The target is a heavy-metal-associated domain-containing protein from Clostridium.

Target sequence: MIDAKIYGLVYTKRIKILHSIEGRVRIKLPDLDKIPEKYKVHEEDVIKAVRMLKGIKDTSVNYVIGTCIINYDSNIITADKILRWIKRIIKVNIDNIKLYEHYGETNPKQVINIVEEQLKLEIKNI

Starting minibinder sequence: SEEEKARKYIKTITKLLRSGSFWGRFLAHFYFEEYEFTSNPEDAPKEKEIMKKLLKAESREEIEEVLKEL

Here is the predicted structure of the unmutated complex.
């Protein structure tokens, strides 16, 4: 079975900064509009992970147009670091697709915890 | 065969969708795009339509109804 690593690489290259000023960045997240509306209320699956990066003040996601707006402390982090972090969150979830496939229905909280622990390790190298 | 490949993708997409999570749905879409990227447009048309219907399903019941079409 072919995993999603090929499209994952294509997807991360499609993530772009649309607008950036000191302390505020707008990022394009392709394909977000393809998620049915009822799943948009699970903020811990997206916003919590983004906020793990020290310096993030505020995060909002527009699922209709597929953008993310992030307010941040420019004395602590940069827009490029935020972009790298968003790409890393996506990569970690792609790398764990087998956990979602095999345990996402029966043990959803355990899958989330495993992914969060991996993100804690990855953030040290951002 | 083209149909065997497509049915493997259907199986994985279904399991990801059954998780009911944001990431399960997002990754199911990734699997469909990977299938599209790695297959010819003419390959396995019935199975491809099943994948498209699965991605639009918004409940467990809808997922199971779509699968009955196989």
């Amino acid at each position: 079975m072919i995993d999603a690593k090929i499209y994952g690489l294509v997807y991360t290259k499609r993530i772009k900064i649309l607008h950036s000023i000191e302390g505020r960045v707008r990022i394009k997240l392709p394909d977000l509009d393809k998620i049915p509306e009822k799943y948009k209320v699970h903020e811990e699956d997206v916003i919590k992970a983004v906020r793990m990066l020290k310096g993030i003040k505020d995060t909002s996601v527009n699922y209709v147009i597929g953008t993310c707006i992030i307010n941040y402390d420019s004395n602590i982090i940069t827009a490029d670091k935020i972009l790298r972090w968003i790409k890393r969150i996506i990569k970690v979830n792609i790398d764990n697709i087998k956990l979602y496939e095999h345990y996402g229905e029966t043990n959803p909280k355990q899958v989330i915890n495993i992914v969060e622990e991996q993100l804690k390790l990855e953030i040290k190298n951002i | 065969s083209e149909e065997e490949k497509a049915r493997k993708y259907i199986k994985t997409i279904t399991k990801l969708l059954r998780s009911g999570s944001f990431w399960g749905r997002f990754l199911a879409h990734f699997y469909f795009e990977e299938y599209e990227f790695t297959s010819n447009p003419e390959d396995a048309p019935k199975e491809k339509e099943i994948m498209k219907k699965l991605l639009k399903a918004e409940s467990r019941e809808e997922i199971e109804e779509v699968l009955k079409e196989l």

The structures and binding outcomes described here are all predictions, with no experimental measurements behind them.

## Trial 1: H29R

The starting design served as the first template, the design to which mutations were applied. H29R replaced a histidine on binder helix 2 that rested against the target's K34. Predicted affinity rose, and the variant became the template. The arginine kept that contact and also reached target D31. Its longer reach toward an acidic residue probably outweighed the cost of bringing a positive charge near K34.

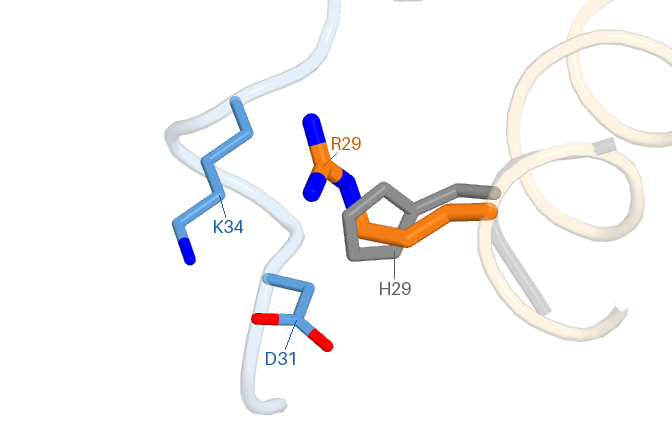
H29R beside target D31 and K34, with the old side chain in gray, the new one in orange and target residues in blue. The close-ups each come from a single predicted structure, whose polar contacts are dashed; a bond that most other predictions lack is treated as absent in the text.

## Trial 2: F22K

On binder helix 2, F22K put lysine in place of a ring that lay among the target's L32, I35 and V46. Predicted affinity fell sharply, and the mutation was dropped. The complex could no longer be modelled with confidence. Those aliphatic residues likely need a nonpolar partner, since they offer a charged group nothing in exchange for the water it loses.

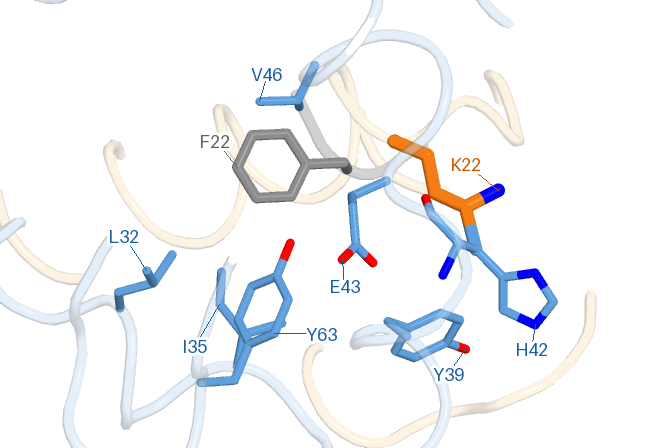
F22K with target L32, I35, Y39, H42, E43, V46 and Y63.

## Trial 3: S19A, F30L and E33Q

This trial combined S19A on binder helix 1 with F30L and E33Q on helix 2. S19 had touched target G104, F30 had covered target Y7, G8, Y11 and I94, and E33 had leaned on target Y7 near the similarly charged D31. Together they raised predicted affinity, and all three entered the template.

A19 stayed against G104, L30 kept the ring's partners except G8, and Q33 formed hydrogen bonds to Y7 and D31. Trading charge repulsion for hydrogen bonding is a plausible explanation, but none of these mutations was tested alone.

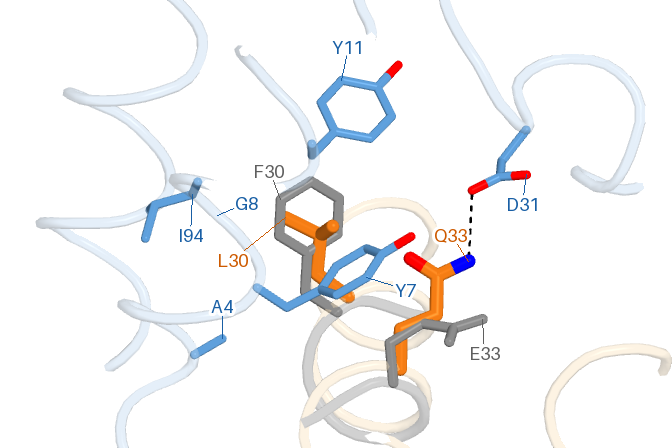
F30L and E33Q with target A4, Y7, G8, Y11, D31 and I94.

## Trial 4: L30K

L30K changed the binder leucine that now met target Y7, Y11 and I94. A large fall in predicted affinity followed, so leucine stayed. The lysine still touched both tyrosines, but left I94 and formed a salt bridge with target D31. That ion pair apparently could not repay the cost of placing a charge in a mostly nonpolar site.

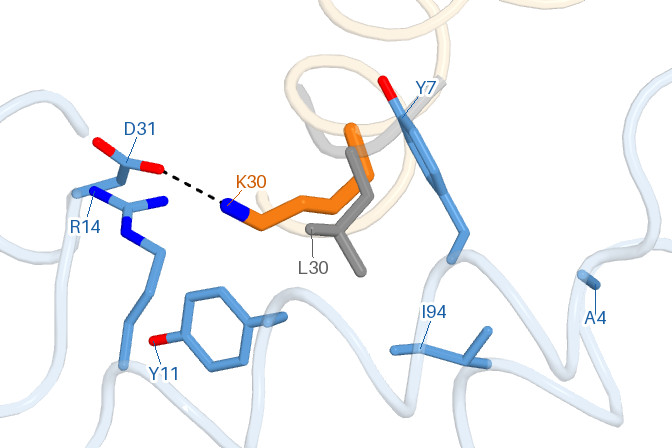
L30K with target A4, Y7, Y11, R14, D31 and I94.

## Trial 5: R18N

R18N shortened and neutralized a residue on binder helix 1 that only grazed target E105. Predicted affinity held about level, and the template was retained. The asparagine was just as marginal a neighbor of E105, suggesting that the arginine's charge had contributed little.

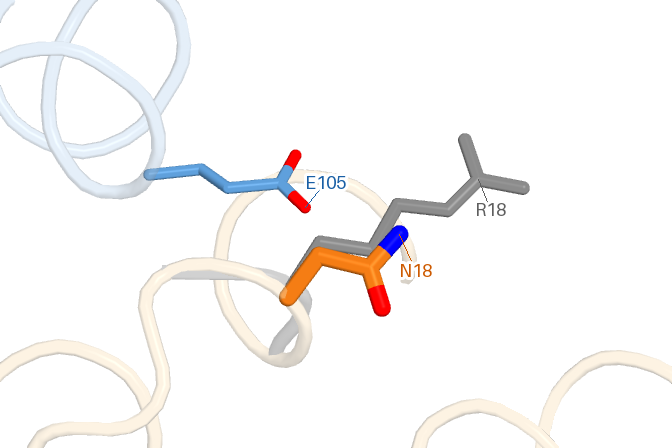
R18N near target E105.

## Trial 6: E58K

E58K reversed a charge in a binder loop, where the glutamate touched target P36 and made a backbone hydrogen bond to target K38. There was little change in predicted affinity, and E58 remained. The lysine merely brushed target P36, K38 and Y39, while binder Q33 lost its hydrogen bond to target Y7. The interactions given up therefore seemed dispensable.

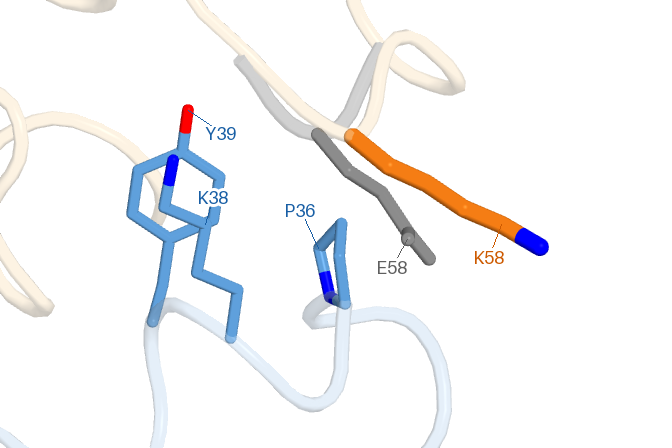
E58K with target P36, K38 and Y39.

## Trial 7: R25Q

On binder helix 2, R25Q replaced an arginine lying along target P36 and Y39. Predicted affinity was essentially unchanged, and the mutation was not kept. Glutamine held both contacts and added target I35, with small gains and losses elsewhere. This surface appeared to accept a fairly long side chain with or without a charge.

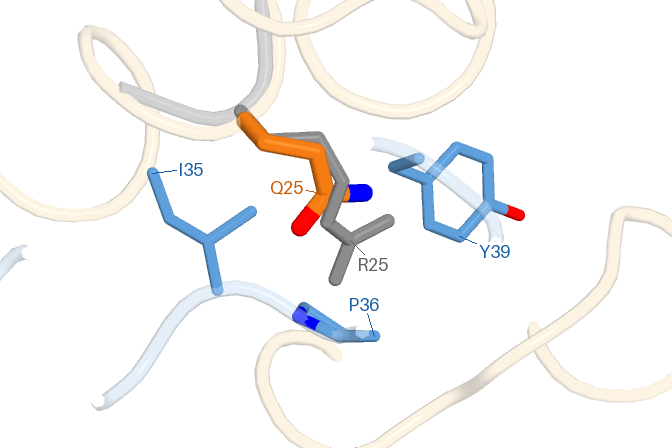
R25Q with target I35, P36 and Y39.

## Trial 8: L27A

L27A trimmed a leucine on binder helix 2 that nestled among target N93, I94, I97 and Y100. Predicted affinity fell steeply, and the template kept its leucine. Alanine reached only I97, and nearby contacts slipped too, including binder L16 with target I97 and binder L30 with target Y11. A methyl group probably left a cavity where leucine had supported the surrounding packing.

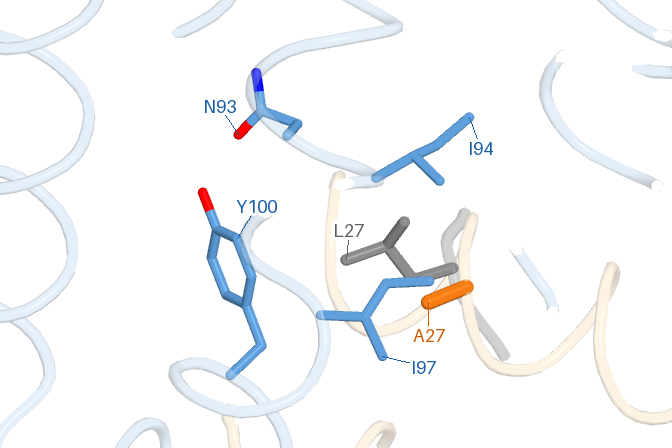
L27A with target N93, I94, I97 and Y100.

## Trial 9: R18K

R18K preserved the positive charge of the binder arginine at the fringe of target E105. Predicted affinity hardly moved, leaving the template as it was. Lysine also made only glancing contact with E105. With arginine, asparagine and lysine faring alike, this position seemed too peripheral to matter much.

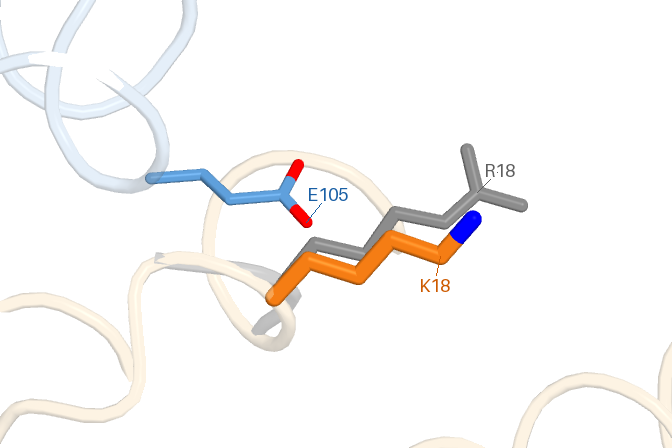
R18K near target E105.

## Trial 10: F37L

Farther along binder helix 2, F37L exchanged a ring touching target I6 for a smaller nonpolar side chain. The variant roughly matched the template in predicted affinity and was set aside. Leucine met target Y7 instead of I6, so one modest contact may simply have replaced another.

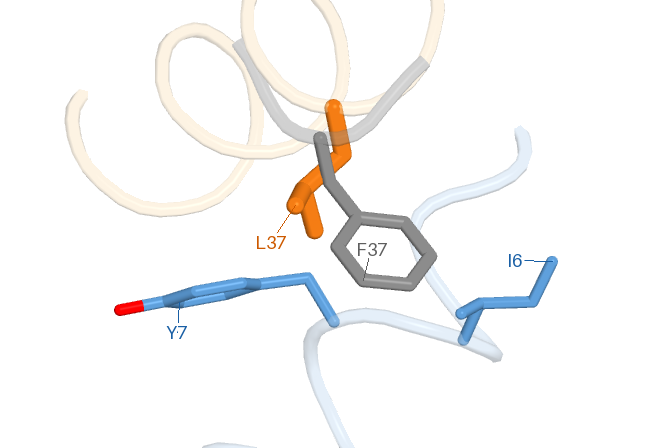
F37L with target I6 and Y7.

## Trial 11: F26Q

F26Q introduced an amide on binder helix 2, where phenylalanine bridged target Y11, I35 and I90. Predicted affinity fell far below that of the template, which stayed in place. No reliable binding arrangement emerged. Glutamine was presumably too polar, and too slender, to stand in for a ring among these hydrophobic neighbors.

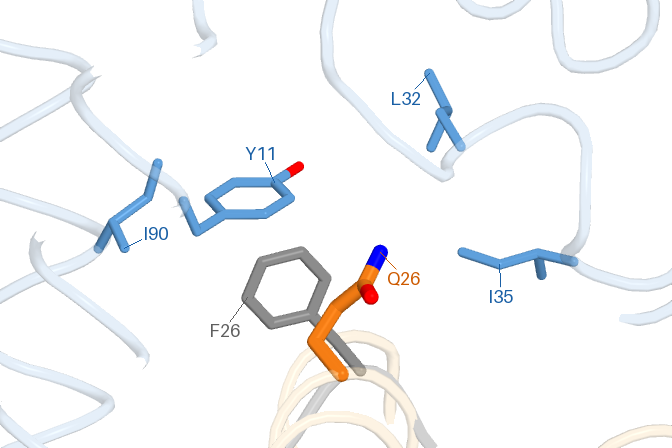
F26Q with target Y11, L32, I35 and I90.

## Trial 12: Y31I

Y31I replaced a tyrosine on binder helix 2 that touched target I2 and I97 and hydrogen-bonded to the backbone of I2. The result was a rise in predicted affinity, and I31 joined the template.

Isoleucine gave up the hydrogen bond but kept both partners and added target D3 and A4. Binder K8 and T12 also came against I2. The compact side chain may have let the target's N-terminal segment settle closer to both helices, even though binder E34 now lay near the like charge of D3.

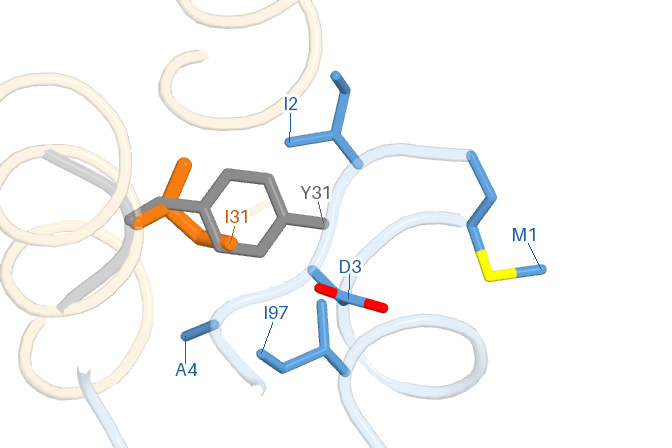
Y31I with target M1, I2, D3, A4 and I97.

## Trial 13: R29A, E34M and F37R

R29A, E34M and F37R were made together on binder helix 2. R29 had touched target K34, and F37 had touched target I6 and Y7. E34 had lain against target D3, A4 and I6, hydrogen-bonding to the backbone of I6 and Y7. Predicted affinity fell, and the set was discarded.

A29 had no lasting contact, M34 met target I2, D3, A4 and Y7 without those hydrogen bonds, and R37 kept only Y7. The lost backbone bonds may have mattered, but their effect could not be separated from the other changes.

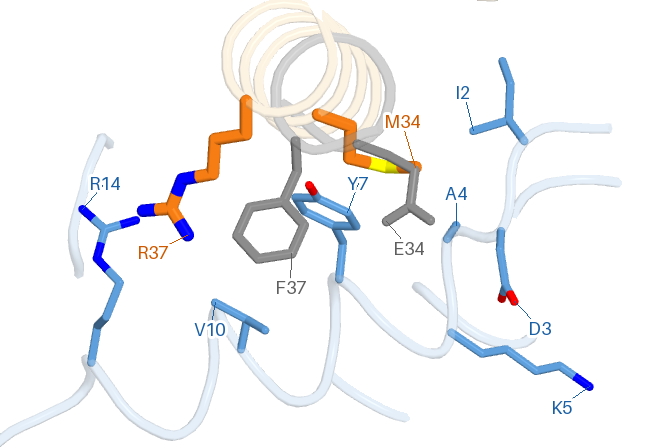
E34M and F37R with target I2, D3, A4, K5, Y7, V10 and R14.

## Trial 14: R29W

R29W placed a bulky aromatic group where the binder's arginine met target K34. Predicted affinity stayed about the same, and arginine was retained. Tryptophan touched target K34 and D31 and hydrogen-bonded to D31, while binder Q33 lost its own bond to D31 and binder F26 parted from target I90. The gains and losses plausibly cancelled.

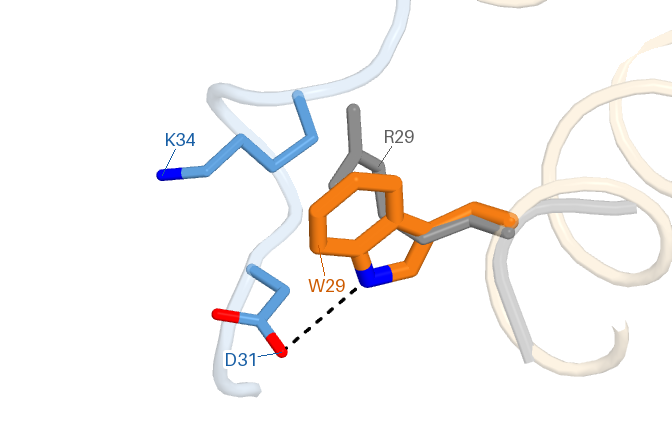
R29W with target D31 and K34.

## Trial 15: A19S, L30I and F37S

The binder next received A19S, L30I and F37S. On the target, A19 had touched G104, L30 had met Y7, Y11 and I94, and F37 had covered I6 and Y7. No clear shift in predicted affinity resulted, and the template stood.

S19 still met G104, I30 kept the tyrosines but not I94, and S37 scarcely reached the target. Binder E34 gained a hydrogen bond to the backbone of target K5, and binder T38 met target I6, perhaps compensating. The tolerance of isoleucine suggested that L30K had suffered more from its charge than from losing I94.

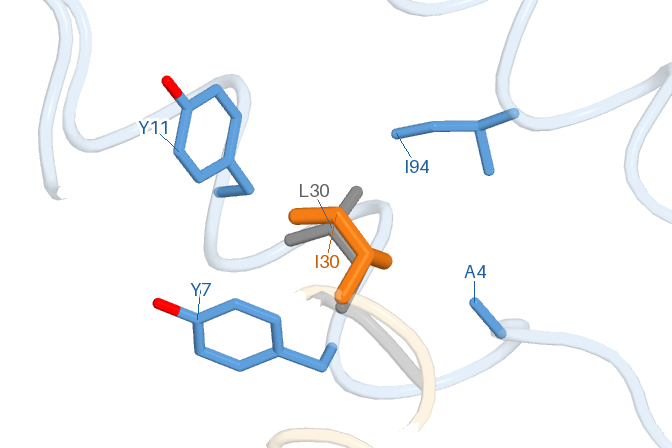
L30I with target A4, Y7, Y11 and I94.

## Trial 16: L16K, R29D and S59W

L16K, R29D and S59W altered binder helix 1, helix 2 and a loop, respectively. L16 had sat against target I97, Y100 and E101, R29 had touched target K34, and S59 had skimmed target K38 and Y39. Predicted affinity fell heavily, and none was carried forward. The variant could not be placed confidently on the target. Charging the largely nonpolar site of L16 is a reasonable suspect, although the other mutations may have contributed.

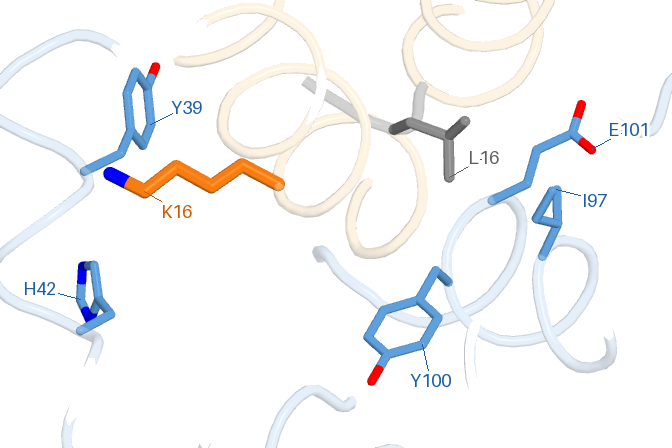
L16K, with the variant laid onto the template's pose, beside target Y39, H42, I97, Y100 and E101.

## Trial 17: R29Q, I31Y and E34A

R29Q, I31Y and E34A all lay on binder helix 2. R29 had met target K34, and I31 had met target I2, D3, A4 and I97. E34 had touched target D3, A4 and I6 while bonding to the backbone of I6 and Y7. The combination lowered predicted affinity and was not adopted.

Q29 stayed on K34, Y31 kept only A4 and I97, and A34 touched only D3. Binder K8, Y9 and T12 all lost target I2, although binder Y9 and T38 gained contacts with D3. A looser hold on the target's N-terminal segment would fit trials 12 and 13, but no single mutation could be blamed.

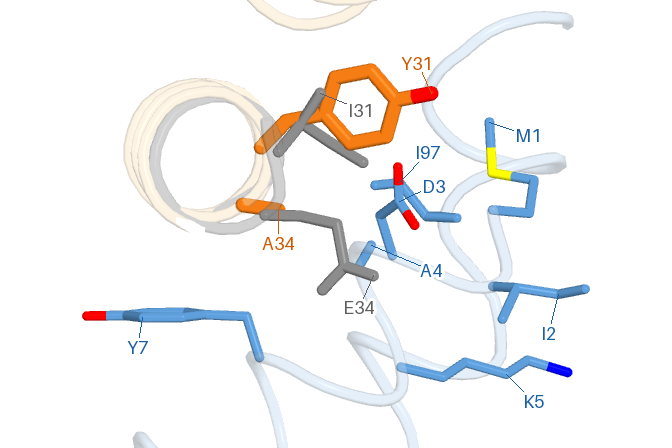
E34A and I31Y with target M1, I2, D3, A4, K5, Y7 and I97.

## The best design and what the predictions favor

The template from trial 12 ranked highest, carrying S19A, H29R, F30L, Y31I and E33Q. Its predicted affinity was far above that of the starting design, and its interface was modelled with confidence.

Final sequence: SEEEKARKYIKTITKLLRAGSFWGRFLARLIFQEYEFTSNPEDAPKEKEIMKKLLKAESREEIEEVLKEL

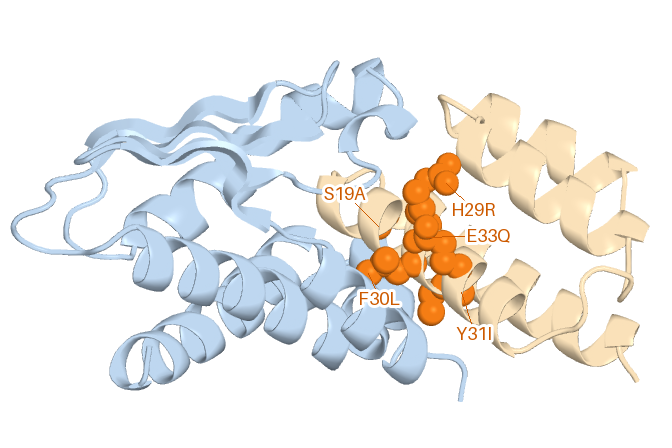
The whole final complex, with the target in pale blue, the binder in pale orange and side chains that differ from the start as orange spheres.

Against this target, the predictions favor a continuous nonpolar face on binder helix 2. F22, F26, L27 and L30 carry it, with aromatic rings suiting the first two positions and sizeable aliphatic side chains the others. L16 on helix 1 probably extends that face, although it was changed only in combination. At binder position 31, isoleucine is favored over tyrosine beside the target's N-terminal segment.

Around this core, the predictions favor a large side chain such as arginine or tryptophan at binder position 29. Less certainly, they favor a neutral hydrogen-bonding residue at 33, near target D31, and a glutamate at 34 that can reach the target's backbone. Binder positions 18, 25, 37 and 58 tolerated the substitutions tried. The changes to avoid are those that put a charged or polar group in the core or shrink a core side chain to alanine, since even a new salt bridge did not preserve predicted affinity there.